The binder covered a β-sheet surface of holo-[acyl-carrier-protein] synthase from Agrobacterium fabrum, where nonpolar side chains lay among polar ones, with acidic residues at either end. All structures and effects on binding described here came from computational prediction, and none was measured at the bench.

Target sequence: MIIGLGSDLIDIRRVEKSIERFGERFTHRCFTDIERAKSDGRKNRAASYAKRFAAKEACSKALGTGLANGVFWKDMGVVNLPGGKPTMILTNGAGARLAAMLPAGHRANIHLTITDDFPYAQAFVIIEALPVNG

Starting binder sequence: MTEEQKKLTIKDLKLLAKMVRGIVEEHRKDPKHIRNLFKFFQKFARSKGMSDKEIYEILAEQLKDDPEFNDFYNN

The 75-residue minibinder met this surface mainly with two helices. Its first helix ran along target residues M1, I2, L5 and S7, and its second crossed the sheet from D117 over Q122, F124 and I126 to E128. Each variant was compared with the parent sequence, the best design at that point. Changes always refer to binder residues.

## Variant 1: L37->Y

L37, in the second helix, rested against target F124. Replacing it with tyrosine was expected to reduce affinity. The variant could not be placed reliably on the target, perhaps because a rigid ring fitted this space less well than leucine.

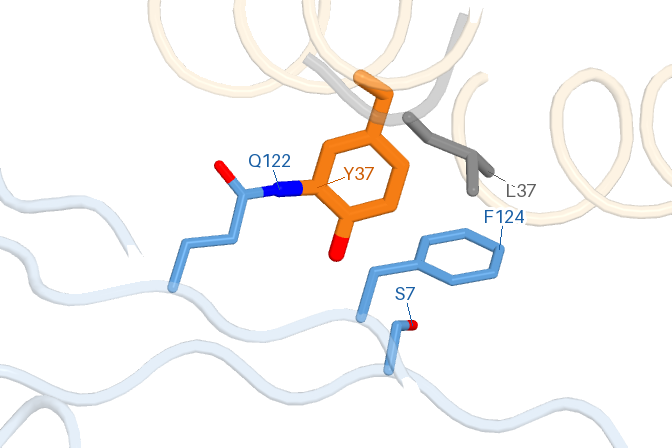
L37->Y beside target S7, Q122 and F124, with the old side chain in gray, the new one in orange and target residues in blue. Each close-up shows one of several predicted models, with close polar atoms joined by dashes; the description keeps to bonds found in a majority of the models.

## Variant 2: D12->W and N36->L

D12, in the first helix, touched target M1 and I2, hydrogen-bonded to the I2 backbone and lay near the like-charged E128. Binder N36 contacted target Q122 and F124, with a hydrogen bond to Q122. Together the changes were expected to reduce affinity, and the binding mode became uncertain. Either replacement could have been responsible.

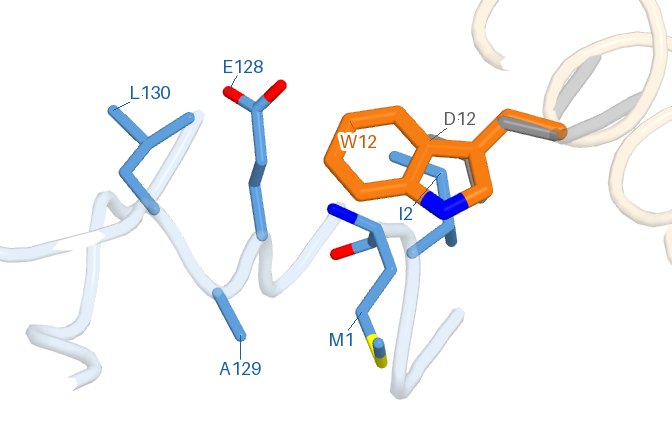
D12->W, superimposed on the parent's pose, near target M1, I2 and E128.

## Variant 3: F44->I

F44, in the second helix, lay against target I2, H111 and I126. Isoleucine was expected to leave affinity essentially unchanged. It reached only H111, suggesting that a smaller hydrophobic side chain could suffice here, but the parent sequence was retained.

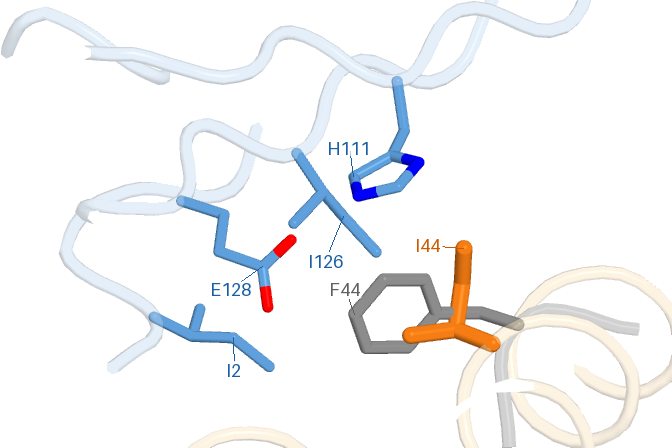
F44->I with target I2, H111, I126 and E128.

## Variant 4: F44->M and K48->L

F44 covered target I2, H111 and I126, while K48, a helical turn further on, formed a salt bridge with target E128. This pair was expected to reduce affinity sharply. No dependable complex emerged. Leucine could not pair with the carboxylate, a plausible cost, although methionine may also have contributed.

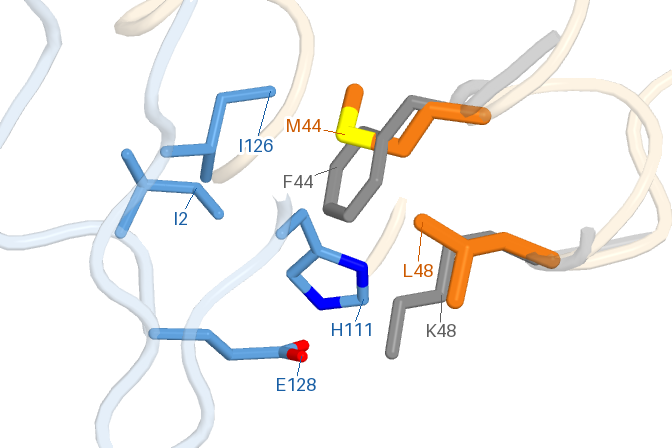
F44->M and K48->L, overlaid on the parent's pose, with target I2, H111, I126 and E128.

## Variant 5: H33->N and F44->R

H33, in the second helix, hydrogen-bonded to target S7 and Q122 and touched D8, L9 and F124; binder F44 met target I2, H111 and I126. A large reduction in affinity was expected, and the binder's position was unresolved. Both changes removed a ring, and arginine brought charge to a largely nonpolar patch, but their effects could not be separated.

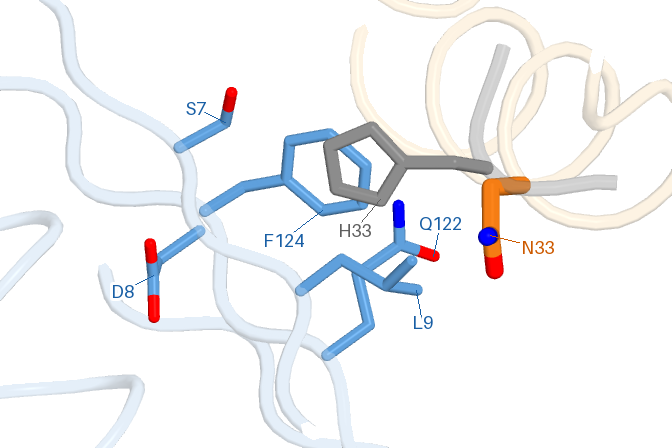
H33->N among target S7, D8, L9, Q122 and F124.

## Variant 6: F40->M and F44->W

F40, in the second helix, spanned target H111, T113, F124 and I126, beside the contacts of binder F44 with target I2, H111 and I126. The combination was expected to reduce affinity. It gave no trustworthy pose, possibly because a flexible chain at one position or a larger ring at the other disturbed their shared surface.

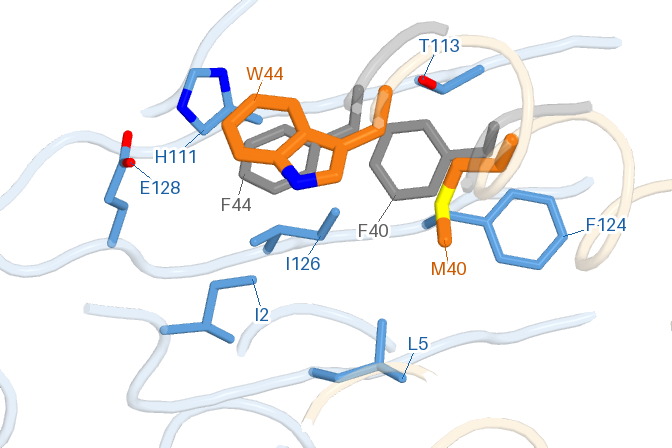
F40->M and F44->W against target I2, H111, T113, F124 and I126.

## Variant 7: K32->R

K32, early in the second helix, formed a salt bridge with target D117. Arginine was expected to enhance affinity greatly, and this variant became the parent sequence. R32 kept the bridge and also nestled against D117, probably because its broad guanidinium group engaged the carboxylate more fully. Elsewhere, binder F40 gained target V125, binder N36 lost its close contact with target Q122, and the hydrogen bond from binder D12 moved from the target's I2 backbone to that of M1.

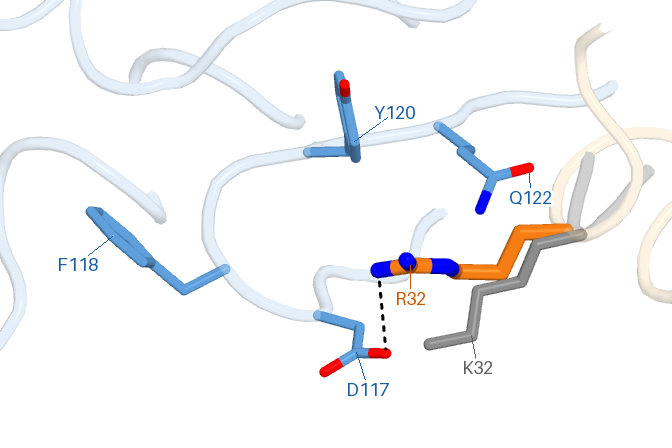
K32->R near target D117, F118, Y120 and Q122.

## Variant 8: F40->L

F40 now contacted target H111, T113, F124, V125 and I126. With leucine in its place, affinity was expected to fall steeply. L40 touched only F124, and binder L16 lost target I126, although binder N36 gained a hydrogen bond to target Q122. Leucine was apparently too small to cover the sheet as the ring had.

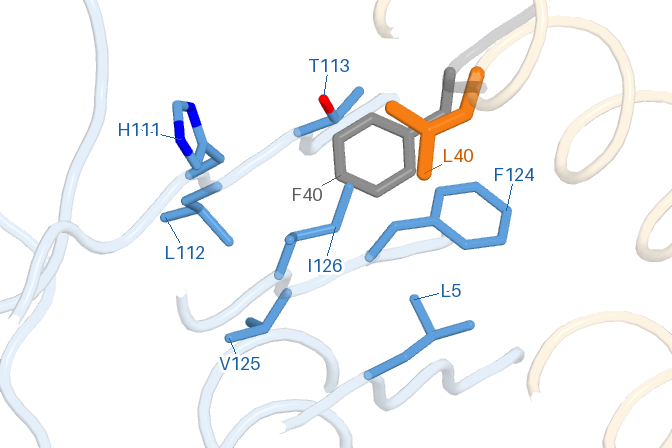
L40 and the F40 it replaced, with target H111, T113, F124, V125 and I126.

## Variant 9: L37->I

L37, which leaned on target F124, was exchanged for its isomer. The change was expected to reduce affinity substantially. I37 still met F124; binder F40 lost target V125, and binder N36 gained a hydrogen bond to target Q122. These small shifts did not explain so large an effect, though branching next to the backbone may have suited the helix poorly.

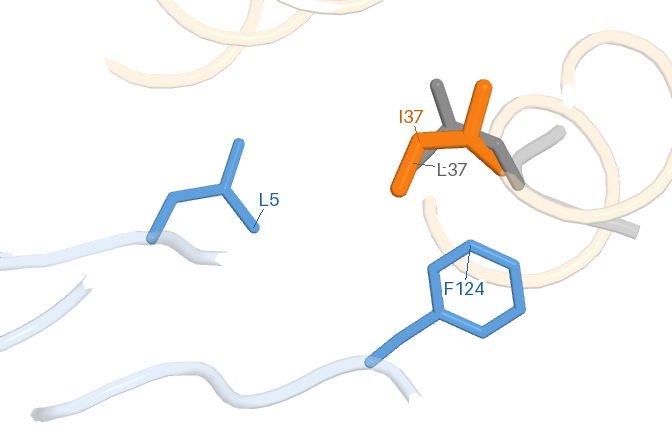
L37->I beside target L5 and F124.

## Variant 10: D12->L

In the current parent sequence, D12 touched target M1 and hydrogen-bonded to its backbone. Leucine was expected to reduce affinity severely, and no clear binding mode was found. Its side chain could not accept a hydrogen bond, suggesting that the edge of the sheet needed a polar partner.

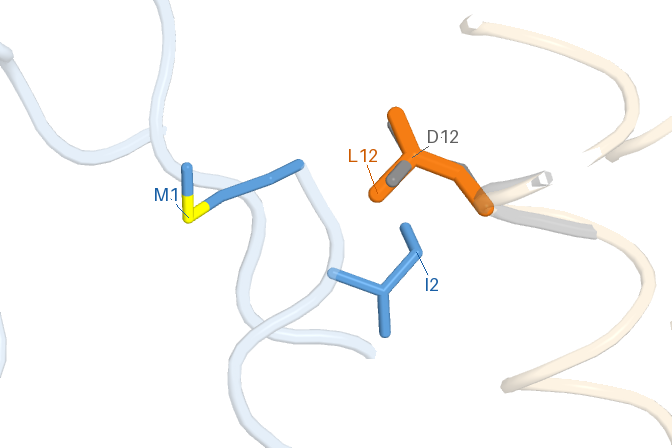
D12->L, superimposed on the parent's pose, next to target M1 and I2.

## Variant 11: F40->Q

Glutamine replaced the ring that covered target H111, T113, F124, V125 and I126. Much lower affinity was expected, and the variant had no well-defined position on the target. As with leucine, lost coverage was a likely cause, here compounded by a polar amide in a hydrophobic site.

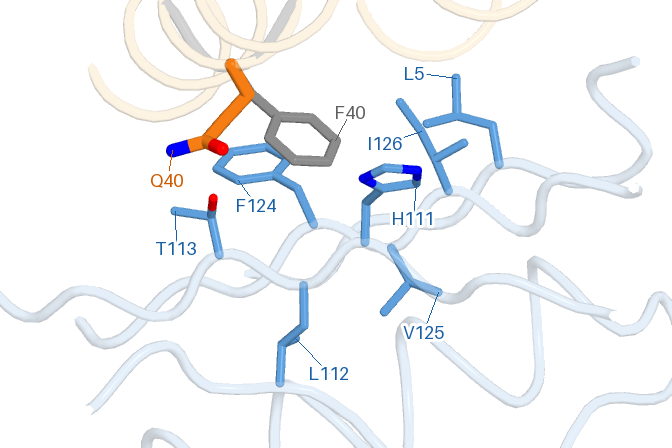
F40->Q, overlaid on the parent's pose, with target H111, T113, F124, V125 and I126.

## Variant 12: L37->V and K48->Q

L37 adjoined target F124, and binder K48 paired with target E128. The two changes were expected to reduce affinity markedly. The modelled arrangement was unreliable. Valine shared isoleucine's early branching and glutamine removed the positive charge, so either or both could have mattered.

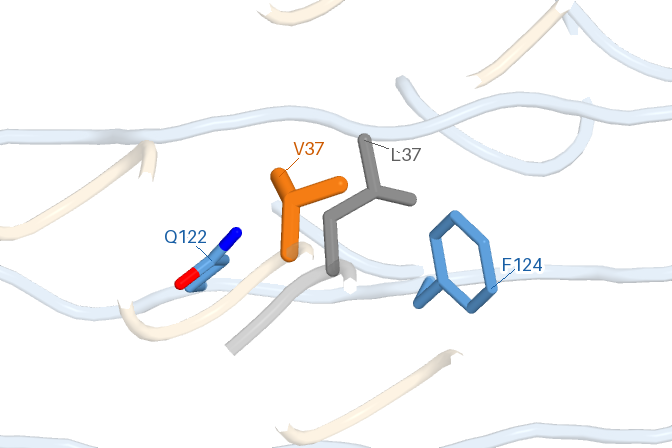
L37->V near target Q122 and F124.

## Variant 13: L16->V

L16, in the first helix, fitted among target I2, L5 and I126. Shortening it to valine was expected to reduce affinity by a wide margin. V16 retained only I2, and binder F40 lost target V125. The shorter side chain probably left a gap in this hydrophobic cluster.

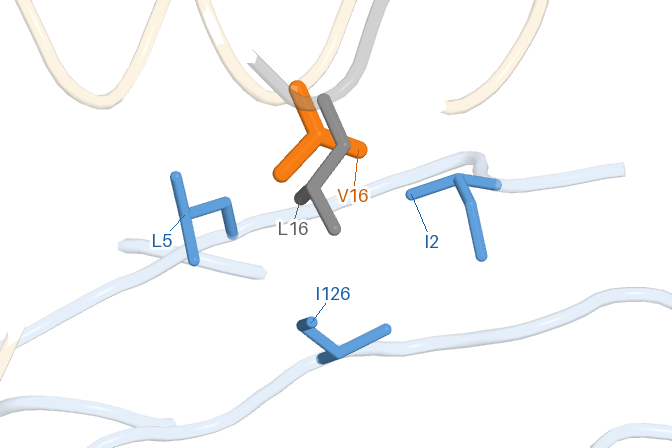
L16->V with target I2, L5 and I126.

## Variant 14: F44->T

Threonine replaced F44, which lay over target I2, H111 and I126. The expected result was a major loss of affinity, with no convincing pose. Since isoleucine had been tolerated in the earlier parent sequence, threonine's polarity and still smaller size were likelier causes than loss of the ring itself.

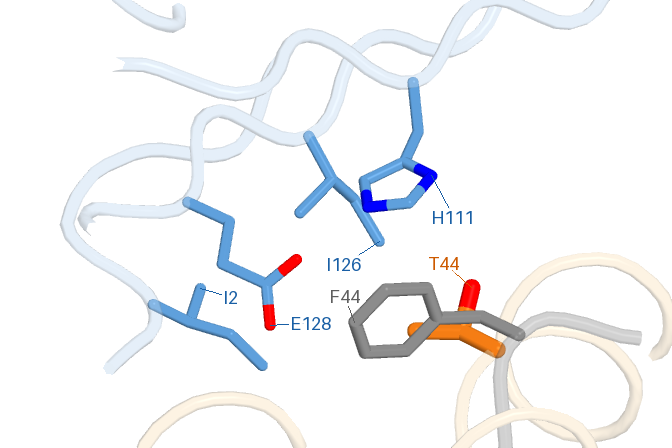
F44->T facing target I2, H111, I126 and E128.

## Variant 15: F44->Y

This change added a hydroxyl to the ring contacting target I2, H111 and I126. Affinity was expected to stay about the same, so the parent sequence stood. Y44 preserved those contacts and hydrogen-bonded to target E128, while binder H33 and N36 settled against target S7 and Q122, respectively. The cost of stripping water from the hydroxyl may have offset the new bond.

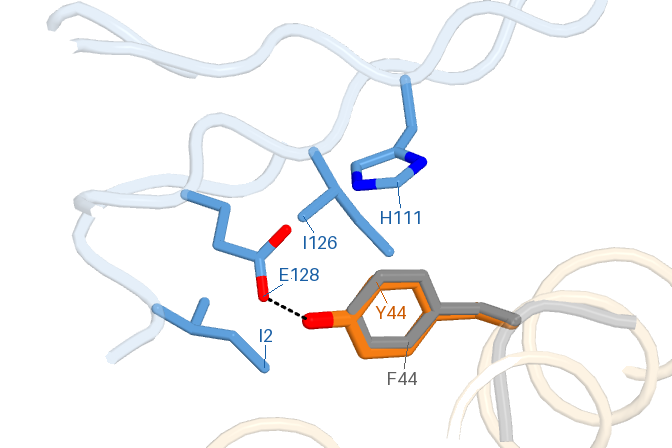
F44->Y with target I2, H111, I126 and E128.

## Variant 16: Q5->E and R32->K

Q5, in the first helix, had no persistent target contact, whereas binder R32 lay against target D117 in a salt bridge. The pair was expected to reduce affinity. E5 also stayed clear of the target, and K32 kept the bridge without the additional close contact. Variant 7 pointed to the return to lysine as the likely cause, although an effect of E5 was not excluded.

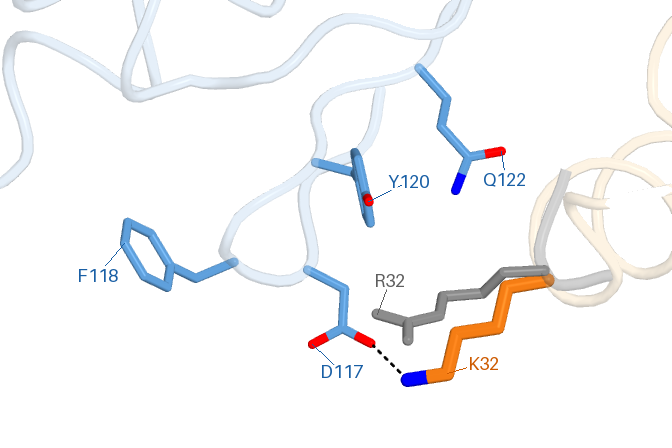
R32->K near target D117, F118, Y120 and Q122.

## Variant 17: L15->K and H33->F

L15, in the first helix, only grazed target I2. Binder H33 hydrogen-bonded to target S7 and Q122 and contacted D8, L9, Q122 and F124. These changes were expected to enhance affinity, and both entered the parent sequence. K15 made no lasting target contact. F33 gave up the hydrogen bonds but lay against target S7, D8, L9, Q122 and F124, and binder N36 regained close contact with Q122. Better nonpolar coverage by F33 was plausible, as was a benefit from lysine facing solvent, but neither change was tested alone.

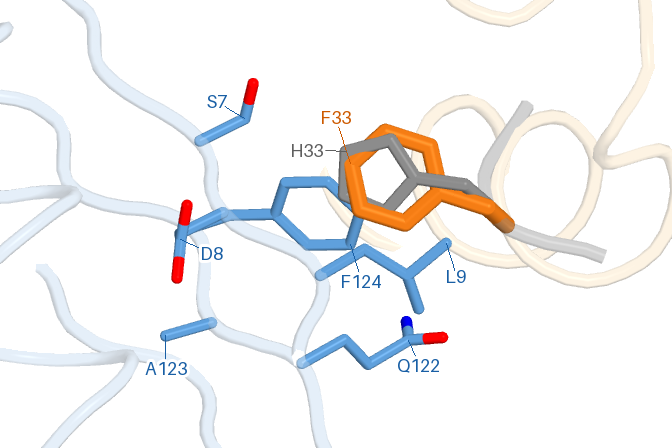
H33->F among target S7, D8, L9, Q122 and F124.

## Variant 18: L16->F

Phenylalanine replaced L16 amid target I2, L5 and I126. Affinity was expected to decline. F16 maintained those contacts, but binder F40 lost target H111 and V125, suggesting that the bulkier residue displaced its neighbor. Together with the valine result, this indicated a site sized for leucine.

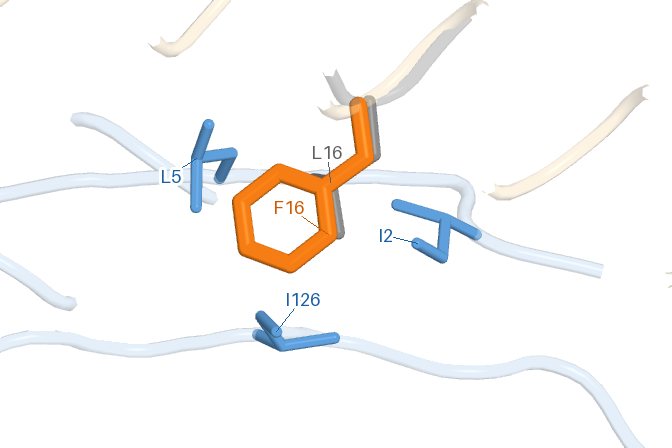
L16->F with target I2, L5 and I126.

## Variant 19: F44->Y and K48->D

F44 now touched target I2, H111, I126 and E128, and binder K48 formed its salt bridge with E128. This combination was expected to reduce affinity drastically, and the complex could not be modelled with confidence. Tyrosine alone had been neutral in the previous parent sequence, so the likelier cause was D48, which put a negative charge opposite E128.

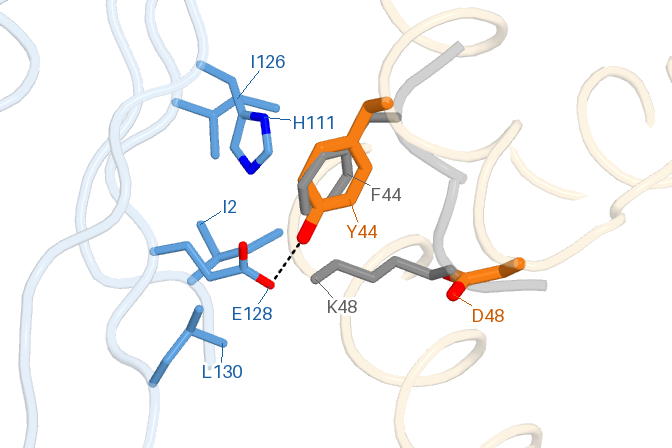
F44->Y and K48->D near target I2, H111, I126, E128 and L130.

## The resulting design

The best design was variant 17, carrying L15->K, K32->R and H33->F. It had a confidently modelled interface and was expected to have much higher affinity than the starting binder.

Final binder sequence: MTEEQKKLTIKDLKKLAKMVRGIVEEHRKDPRFIRNLFKFFQKFARSKGMSDKEIYEILAEQLKDDPEFNDFYNN

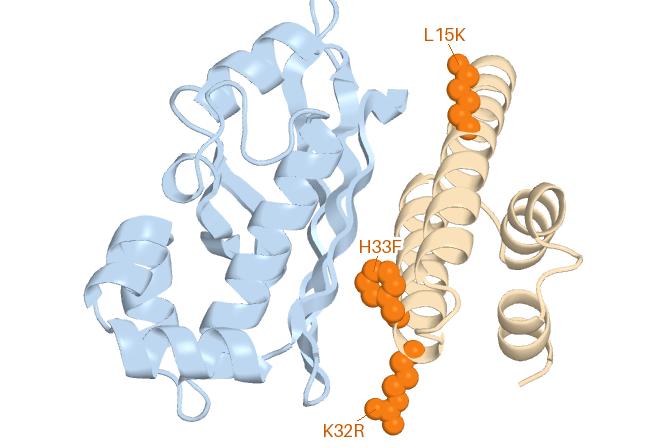
The final complex, with the target in pale blue, the binder in pale orange and side chains that differ from the start as orange spheres.

The predictions favored a closely fitted hydrophobic center on target I2, L5, F124 and I126. In the binder, this meant phenylalanine at 40 to span the sheet and leucine at both 16 and 37. Position 44 was more permissive, accepting phenylalanine, tyrosine or isoleucine. Phenylalanine at 33, over target L9 and F124, was favored in combination with lysine at 15. Binder M19, I23 and D30 also contacted the target but were never varied.

Around this center, the predictions favored arginine at binder position 32 for target D117, aspartate at 12 for the backbone of target M1 or I2, and probably a positive charge at 48 for target E128, although K48 was never changed alone. They argued against smaller or polar residues at 40, a small polar residue at 44, resizing L16, reshaping L37, a nonpolar residue at 12 and, less directly, an acidic residue facing target E128 from position 48.